Mutating a helical minibinder against a Gp37-like protein

The starting design was a 64-residue minibinder that laid two helices across its target, the Virus ReqiPepy6 Gp37-like protein from Eubacterium. All structures and binding outcomes described here were predicted by computation, and none came from an assay.

Target sequence: MADLTFALYDLNDCEIELGQLKSYELCRDADAPCDSLRITFINNTTIPEAYRAKAFFDGKCVFNGFVDTQRETLHKSHIVCFLYCRSSACLLTDSEAKPFTYTSPSAMALFEINAGDEFKYNLGSIYSDISYQVSKGTSLYGAMNGFVYSATGEKIRVTPDNELVLLHTKNTVNLDRKRLISAKRIINRGDALSQIDYKISNSTDYIYHRVSRLMSDKKITARKIRNISTVPDWQRETALKSVFSSANAEYCGWELAMQGYAEIDLCDEIKADVEGFDIFDRAVASSVAHIFDSSGERTVIKVNYVPDLEEMSYVDE

Starting design: MKFTKKQKIEKVLALHEIAKVLMDKLQAIEKAVGDPDDPGLKKIQKIFRKMFRAINKITDAIVQ

Modelled complex:
């Protein structure tokens, strides 16, 4: 019936026998550190306290994590068992890092200090020439992700194999139009930005300009003012491009629903030929939800265009 | 080479203290020169960057 299978384990790592699967929802979101899994099944009796959960597609582990909530409800003669689970990244989000200021650290050093032995390092060589501060209240995940993001512009993610990896495009997926259930196009003009006016010295006016040609062609007129005199010369271009990327990341969006379990991961480039929807080249999956319920099994993805920094026009006076 | 998790963390933090001393010395040189665009200062900064990278490489080799 459903393409996913599940394994639950009690506090002693003994596998818990599952009843009839009623529903599941497996969600990934680029802005959330943890994947989430919700499952509901029907049993004749309650089950032991569940501690760990895994999900498999065609024998491949696609979720590995821990049970947050176990709710069992008696309905007539059956027990409806609901489980809410988070992926193993929760071990990193739920604990705080010690406050500390690092001088020119590496990501591998931060990983060694902050990650437990159950995680594997796979971020490569990442360094910074500046101090990096871990403030009070920062999670273990936040300490590592904040550094990696500041140094590379990319976020980290924990895979089902407990590997820390960079969250970036791995594959291009061509969607089968025949399996498309529905499509939604969304245009968000409200936060979009076409121009930055800036100065590089406290003693000058804002006489320098950067223009997004894409947003200008869409008749976006919003502009921002920036004093970047304190930004080192070699970082100025990246700082300006970051303002545009942050403002324009959600300008174009699509939501696509496909029949069954589609093998799509976060940041996969999505190609879909949906007449009139104008899905941009390099549009990537920002959210993936695999759902099974009384309406059947489907995969719902959110797809956004992430502006290529090289496509922005810059104009100085 | 085989170090415990605790030993790895201790060595990482010890090497970090060396990086901190180097940064303090670089900042003192920057203050003494005064002109951020001085070409001699730019050369010194490049050399310090190489030293920070060397410390990073030693740290990464220890924890691998």
């Amino acid at each position: 019936m459903a393409d996913l299978t599940f394994a639950l384990y009690d506090l002693n790592d003994c596998e818990i026998e599952l009843g009839q699967l009623k529903s599941y929802e497996l969600c990934r979101d680029a802005d959330a550190p943890c994947d989430s899994l919700r499952i509901t099944f029907i049993n004749n009796t309650t089950i032991p306290e569940a501690y760990r959960a895994k999900a498999f597609f065609d024998g491949k582990c696609v979720f590995n994590g821990f049970v947050d909530t176990q709710r069992e409800t008696l309905h007539k003669s059956h027990i409806v068992c609901f489980l809410y689970c988070r992926s193993s990244a929760c071990l990193l989000t739920d604990s705080e890092a010690k406050p500390f200021t690092y001088t020119s650290p590496s990501a591998m050093a931060l990983f060694e200090i902050n990650a437990g032995d159950e995680f594997k390092y796979n971020l490569g060589s990442i360094y910074s020439d500046i101090s990096y501060q871990v403030s009070k209240g920062t999670s273990l995940y936040g300490a590592m992700n904040g550094f990696v993001y500041s140094a590379t512009g990319e976020k980290i993610r924990v895979t089902p194999d407990n590997e820390l990896v960079l969250l970036h495009t791995k594959n291009t997926v061509n969607l089968d139009r025949k399996r498309l259930i529905s499509a939604k196009r969304i245009i968000n003009r409200g936060d979009a930005l076409s121009q930055i006016d800036y100065k590089i010295s406290n003693s000058t006016d804002y006489i320098y300009h950067r223009v997004s040609r894409l947003m200008s062609d869409k008749k976006i007129t919003a502009r921002k003012i920036r004093n970047i005199s304190t930004v080192p010369d070699w970082q100025r271009e990246t700082a300006l491009k970051s303002v545009f990327s942050s403002a324009n990341a959600e300008y174009c969006g699509w939501e696509l629903a496909m029949q069954g379990y589609a093998e799509i991961d976060l940041c996969d480039e999505i190609k879909a030929d949906v007449e009139g929807f104008d899905i941009f080249d390099r549009a990537v999956a920002s959210s993936v939800a695999h759902i099974f319920d009384s309406s059947g099994e489907r995969t719902v993805i959110k797809v956004n265009y992430v502006p290529d920094l090289e496509e922005m026009s810059y104009v100085d006076e | 080479m085989k170090f415990t998790k605790k030993q790895k963390i201790e060595k990482v933090l010890a090497l970090h203290e060396i990086a901190k001393v180097l940064m303090d010395k670089l900042q003192a040189i920057e203050k003494a020169v005064g002109d951020p665009d001085d070409p001699g200062l730019k050369k010194i900064q490049k050399i310090f960057r190489k030293m920070f990278r060397a410390i990073n490489k030693i740290t990464d080799a220890i924890v691998q």

The binder's first helix ran along a target helix and onto the neighboring strand. Binder K5 and K8 met target E112, binder I9 and V12 covered the nonpolar patch of target A109 and I113, and binder H16 and M23 lay along the strand at target F100, Y102 and T103. The second helix faced mainly loops. Binder R49 and R53 formed salt bridges with target D129, while binder F52, N56 and D60 engaged target S104, S106 and Y127. Near the end of that helix, binder V63 rested against target M108 and E112.

Mutations are all in the binder. Each mutant was made from, and compared with, the best design up to that point, called the reference.

1. The mutant carrying K8P, V12L and Q64I was strongly disfavored by the calculation. In the starting design, K8 had leaned on target E112, V12 had covered target A109 and I113, and Q64, just beyond the second helix, had grazed target M108. The mutant could not be placed on the target with confidence, so its contacts were unknown. Proline lacks a backbone NH and disrupts helices, which made K8P a plausible culprit, but the mutations were not separated. The starting design remained the reference.

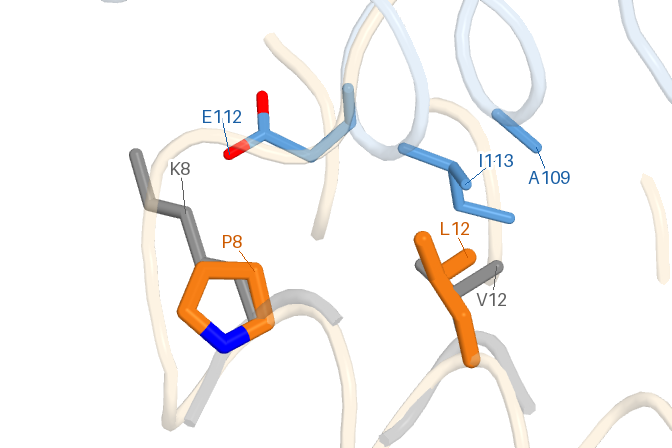
V12L and K8P, overlaid on the starting design's pose near target A109, E112 and I113, with old side chains in gray, new ones in orange and target residues in blue. These views use one predicted model apiece and draw its polar contacts as dashes; only those that persist from model to model count as bonds in the text.

2. D60V was predicted to diminish binding severely. On the second helix, D60 had hydrogen-bonded to target S106 and Y127 while lying against target M108. With valine there, no reliable binding arrangement emerged. A valine side chain cannot accept hydrogen bonds and is also a mediocre helix former. This single change suggested that the aspartate was an important polar anchor, and D60 was retained.

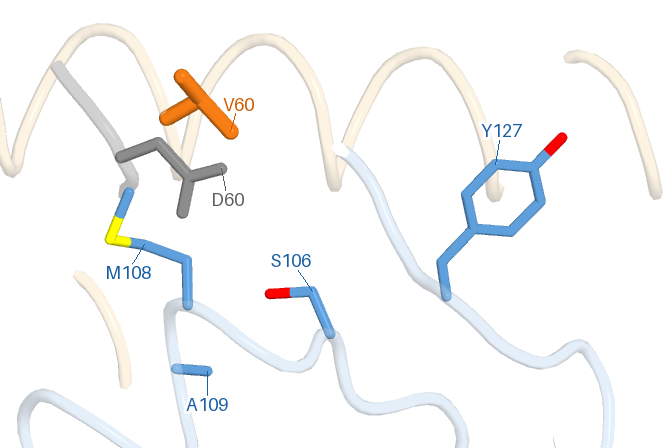
D60V beside target S106, M108, A109 and Y127.

3. R53L underperformed in silico. Arginine had done two jobs on the second helix, resting against the ring of target Y127 and forming a salt bridge with target D129. Leucine kept the ring contact but had no charge to offer the aspartate. Binder N56 gained a hydrogen bond to the backbone of target S106, which apparently did not make up for the lost salt bridge. The mutation was dropped.

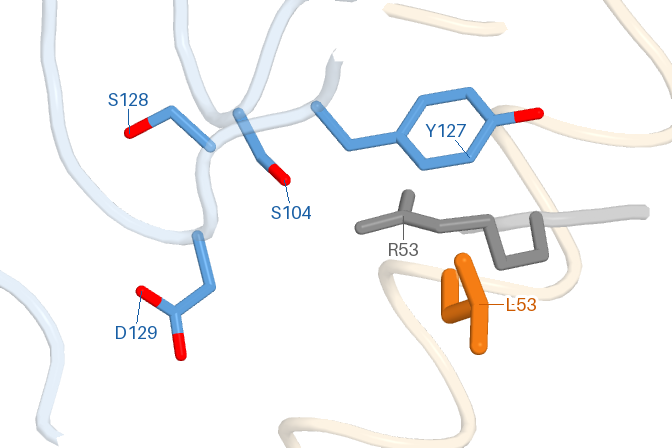
R53L among target S104, Y127, S128 and D129.

4. With A19Q, F52Q and R53N together, predicted binding was greatly reduced. A19, on the first helix, had only brushed target T103. On the second, F52 had covered target S104 and R53 had engaged target Y127 and D129. The model found no dependable placement for this mutant. Removing both an aromatic surface and a positive charge from adjacent positions may have been too costly, though no one mutation could be blamed. None was kept.

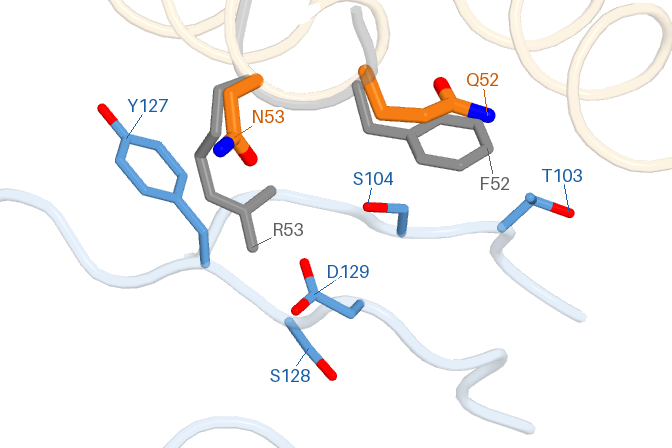
R53N and F52Q, superimposed on the starting design's pose, with target T103, S104, Y127, S128 and D129.

5. H16N was favored by the calculation. Histidine, in the middle of the first helix, had touched target F100, Y102 and T103 and hydrogen-bonded to the T103 backbone. The smaller asparagine preserved that bond and the Y102 contact. Meanwhile, binder L13 came into contact with target F100, and binder R53 gained hydrogen bonds to target S104 and the backbone of target S128. A compact amide may have satisfied the strand while letting both helices settle more closely. This mutant became the reference.

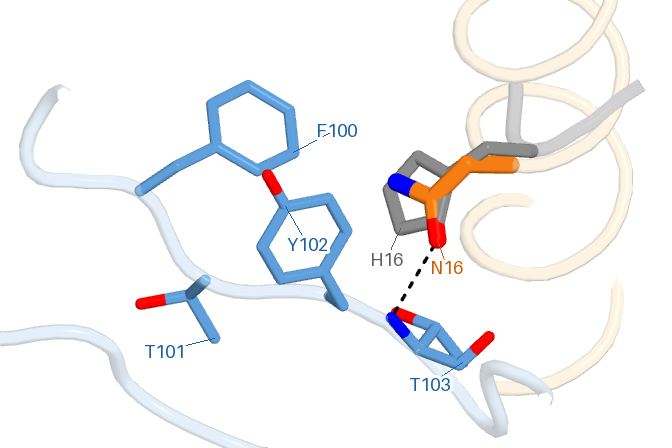
H16N next to target F100, T101, Y102 and T103.

6. The combination of A19I, R49E and V63E was predicted to bind much worse. In the reference, A19 had sat against target T103, R49 had paired with target D129, and V63 had lain against target M108 and E112. The mutant's position on the target was too uncertain for its contacts to be read. Each new glutamate would have faced an acidic target residue, so charge repulsion was a reasonable inference, although the individual effects were unresolved. The reference stood.

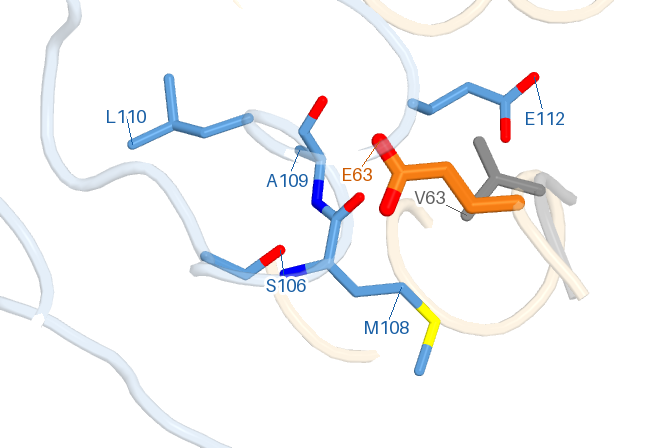
V63E, laid onto the reference pose, near target S106, M108, A109, L110 and E112.

7. The calculation heavily disfavored K5Y, N16E and N56I in combination. K5 had formed a salt bridge with target E112 and hydrogen bonds to the backbone of target E112 and A115. N16 and N56 had hydrogen-bonded to the backbone of target T103 and S104, respectively. No trustworthy complex was obtained. The mutant removed a positive charge and replaced amide hydrogen-bond donors on both helices, and any of these losses could have mattered. All three mutations were discarded.

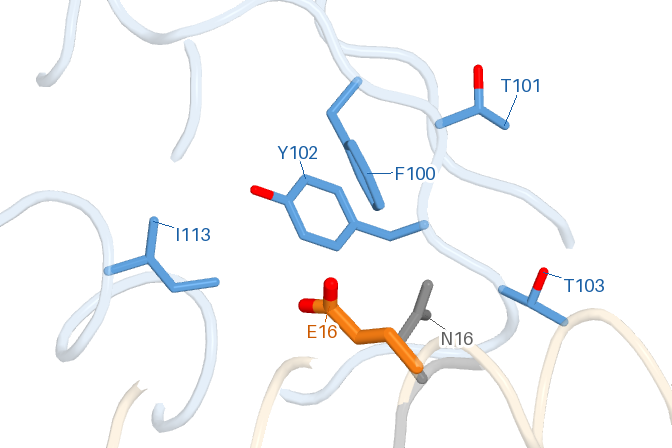
N16E, overlaid on the reference pose, with target F100, T101, Y102, T103 and I113.

8. L13Y was predicted to boost binding. From the first helix, leucine had reached only target F100. Tyrosine extended across target F100, Y102 and I113 and added a hydrogen bond to Y102. Its broad ring probably suited this aromatic and aliphatic patch, with the hydroxyl providing a polar contact that leucine could not. Y13 joined N16 in the new reference.

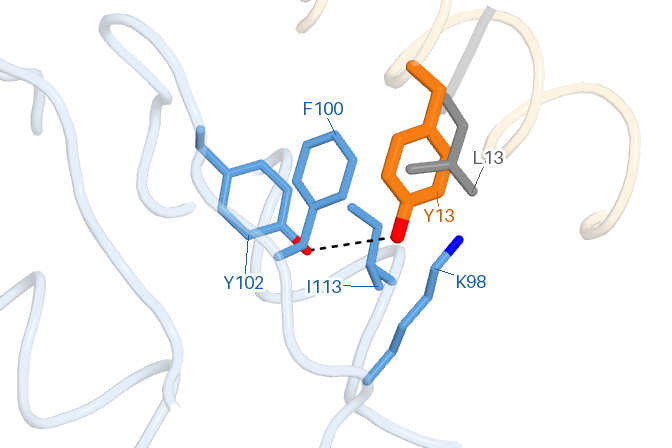
L13Y alongside target K98, F100, Y102 and I113.

9. After I9A, predicted binding was essentially unchanged. I9, on the first helix, had rested against target I113, which alanine hardly reached. Binder Y13 also lost its hydrogen bond to target Y102, while binder N56 gained contact with target S106. A large side chain at position 9 therefore seemed dispensable, perhaps because binder V12 and Y13 also covered target I113. With no advantage to the change, the reference kept I9.

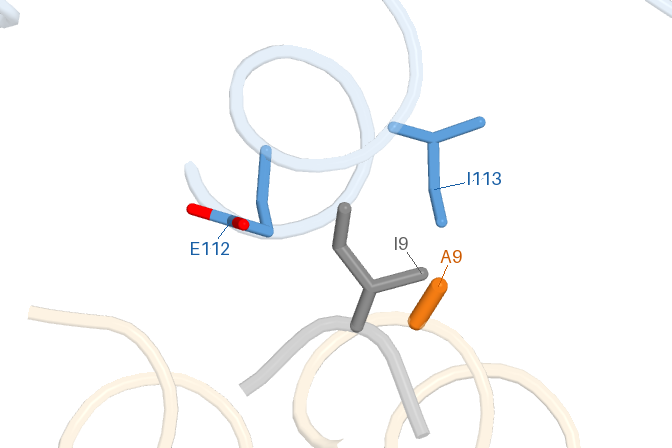
I9A near target E112 and I113.

10. K5Y on its own reduced predicted binding. Tyrosine still touched target E112 and hydrogen-bonded to the target backbone, now at E112 and I113, but the salt bridge was gone. Elsewhere, binder N56 gained contact with target S106, while binder V12, R49 and R53 lost contacts with target A109, D129 and S128, respectively. Lysine's charge likely suited both the glutamate and the carbonyls at the end of the target helix. K5 stayed. The milder setback suggested that K5Y was not the whole explanation for mutant 7.

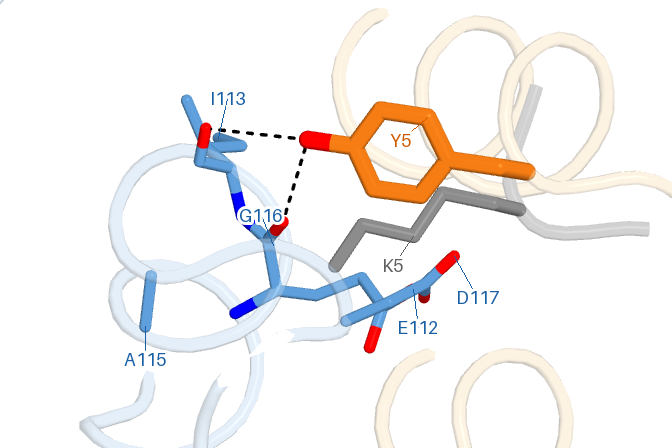
K5Y with target E112, I113, A115, G116 and D117.

11. The K20L mutant was predicted to bind worse. Lysine and leucine at this first-helix position both merely skimmed target T103, and no other contact changed, so the contacts did not explain the result. The reference retained K20.

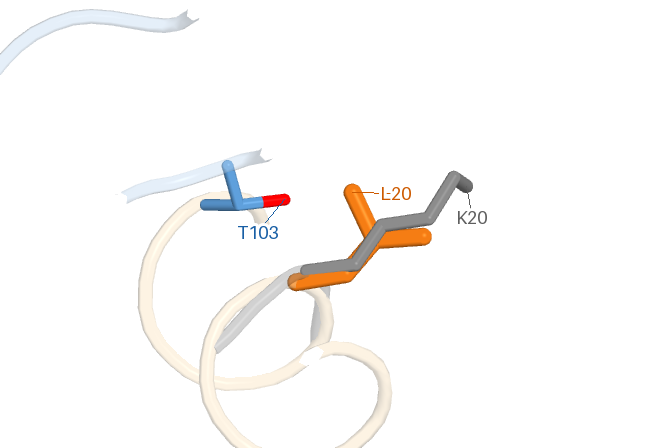
K20L near target T103.

12. R53I was disfavored by the calculation. In this reference, arginine had lain against target Y127, formed a salt bridge with target D129, and hydrogen-bonded to target S104 and the S128 backbone. Isoleucine made no lasting contact with the target, and binder Y13 lost its hydrogen bond to target Y102. Together with R53L, this suggested that the site rewarded arginine's reach and charge more than nonpolar bulk. R53 was kept.

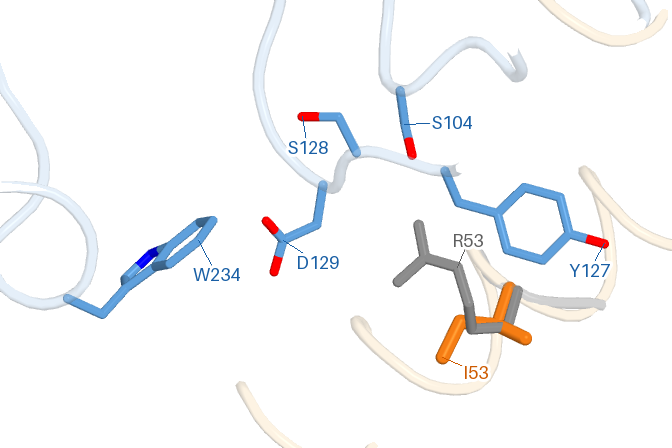
R53I with target S104, Y127, S128, D129 and W234.

13. The mutant combining Q7E, V12I and A19N, all on the first helix, outperformed the reference in silico. Position 7 had no persistent target contact before or after. I12 kept valine's contacts with target A109 and I113 and also reached target E112. Where alanine had simply touched target T103, N19 lay against target T103 and S104 and hydrogen-bonded to the backbone of both. Binder F52 gained contact with target D129, while binder R49 lost its close contact with D129 and binder R53 its bond to target S128. Fuller nonpolar coverage and new backbone bonds were both plausible contributors, but credit could not be divided. Because mutants with V12L, A19Q or A19I had carried other changes too, they could not settle the matter. All three mutations entered the reference.

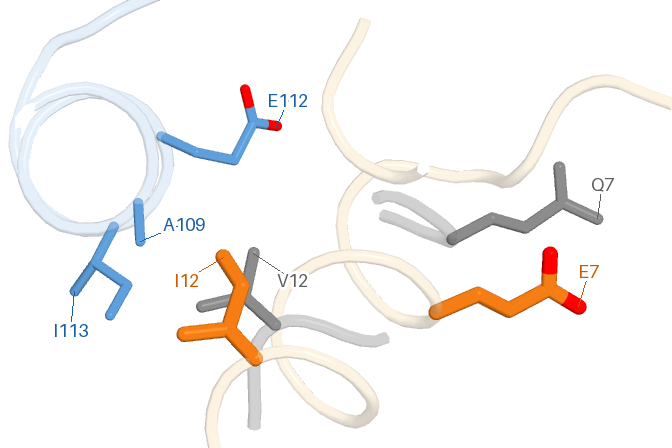
V12I and Q7E, shown with target A109, E112 and I113.

14. K8V sharply reduced predicted binding. Valine, like lysine, lay against target E112. Binder K5 gained a salt bridge with target D117 and binder T59 a contact with target A109, while binder F52 lost contact with target D129. These shifts did not account for so large a drop. Losing a positive charge near the glutamate, or destabilizing the first helix, might have contributed, and either would also fit the mutant containing K8P. The mutation was not kept.

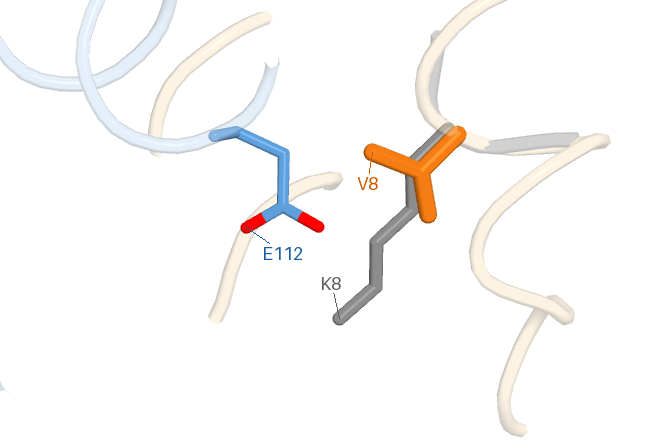
K8V beside target E112.

The best design overall was mutant 13, which carried Q7E, V12I, L13Y, H16N and A19N. It was predicted to bind far better than the starting design, and its interface was modelled with confidence.

Final design: MKFTKKEKIEKIYALNEINKVLMDKLQAIEKAVGDPDDPGLKKIQKIFRKMFRAINKITDAIVQ

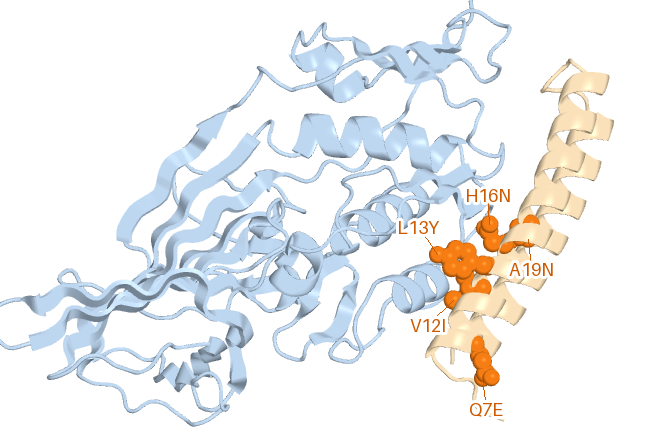
The whole final complex, with the target in pale blue, the binder in pale orange and side chains that differ from the start as orange spheres.

On the first helix, the predictions favored lysines at binder positions 5 and 8, beside target E112, and a tyrosine at 13 over target F100 and I113. The ring of Y13 may have mattered more than its hydrogen bond, which was absent from the final model. Position 12 held a branched nonpolar side chain over target A109 and I113, whereas position 9 tolerated alanine. Along the backbone of target T103 and S104, the favored design used compact amides at binder positions 16, 19 and 56, though only N16 was shown on its own to improve predicted binding.

On the second helix, the predictions favored an aspartate at binder position 60 for target S106 and Y127, and an arginine at 53 for target Y127 and D129. Binder F52 and V63 supplied nonpolar contact, and binder Q45 and R49 reached target W234 in the final model, but none of these was tested alone. The clearest changes to avoid were those replacing binder K5, K8, K20, R53 or D60 with aliphatic or aromatic side chains. More tentatively, the predictions argued against proline in the first helix and against acidic side chains facing target E112 or D129.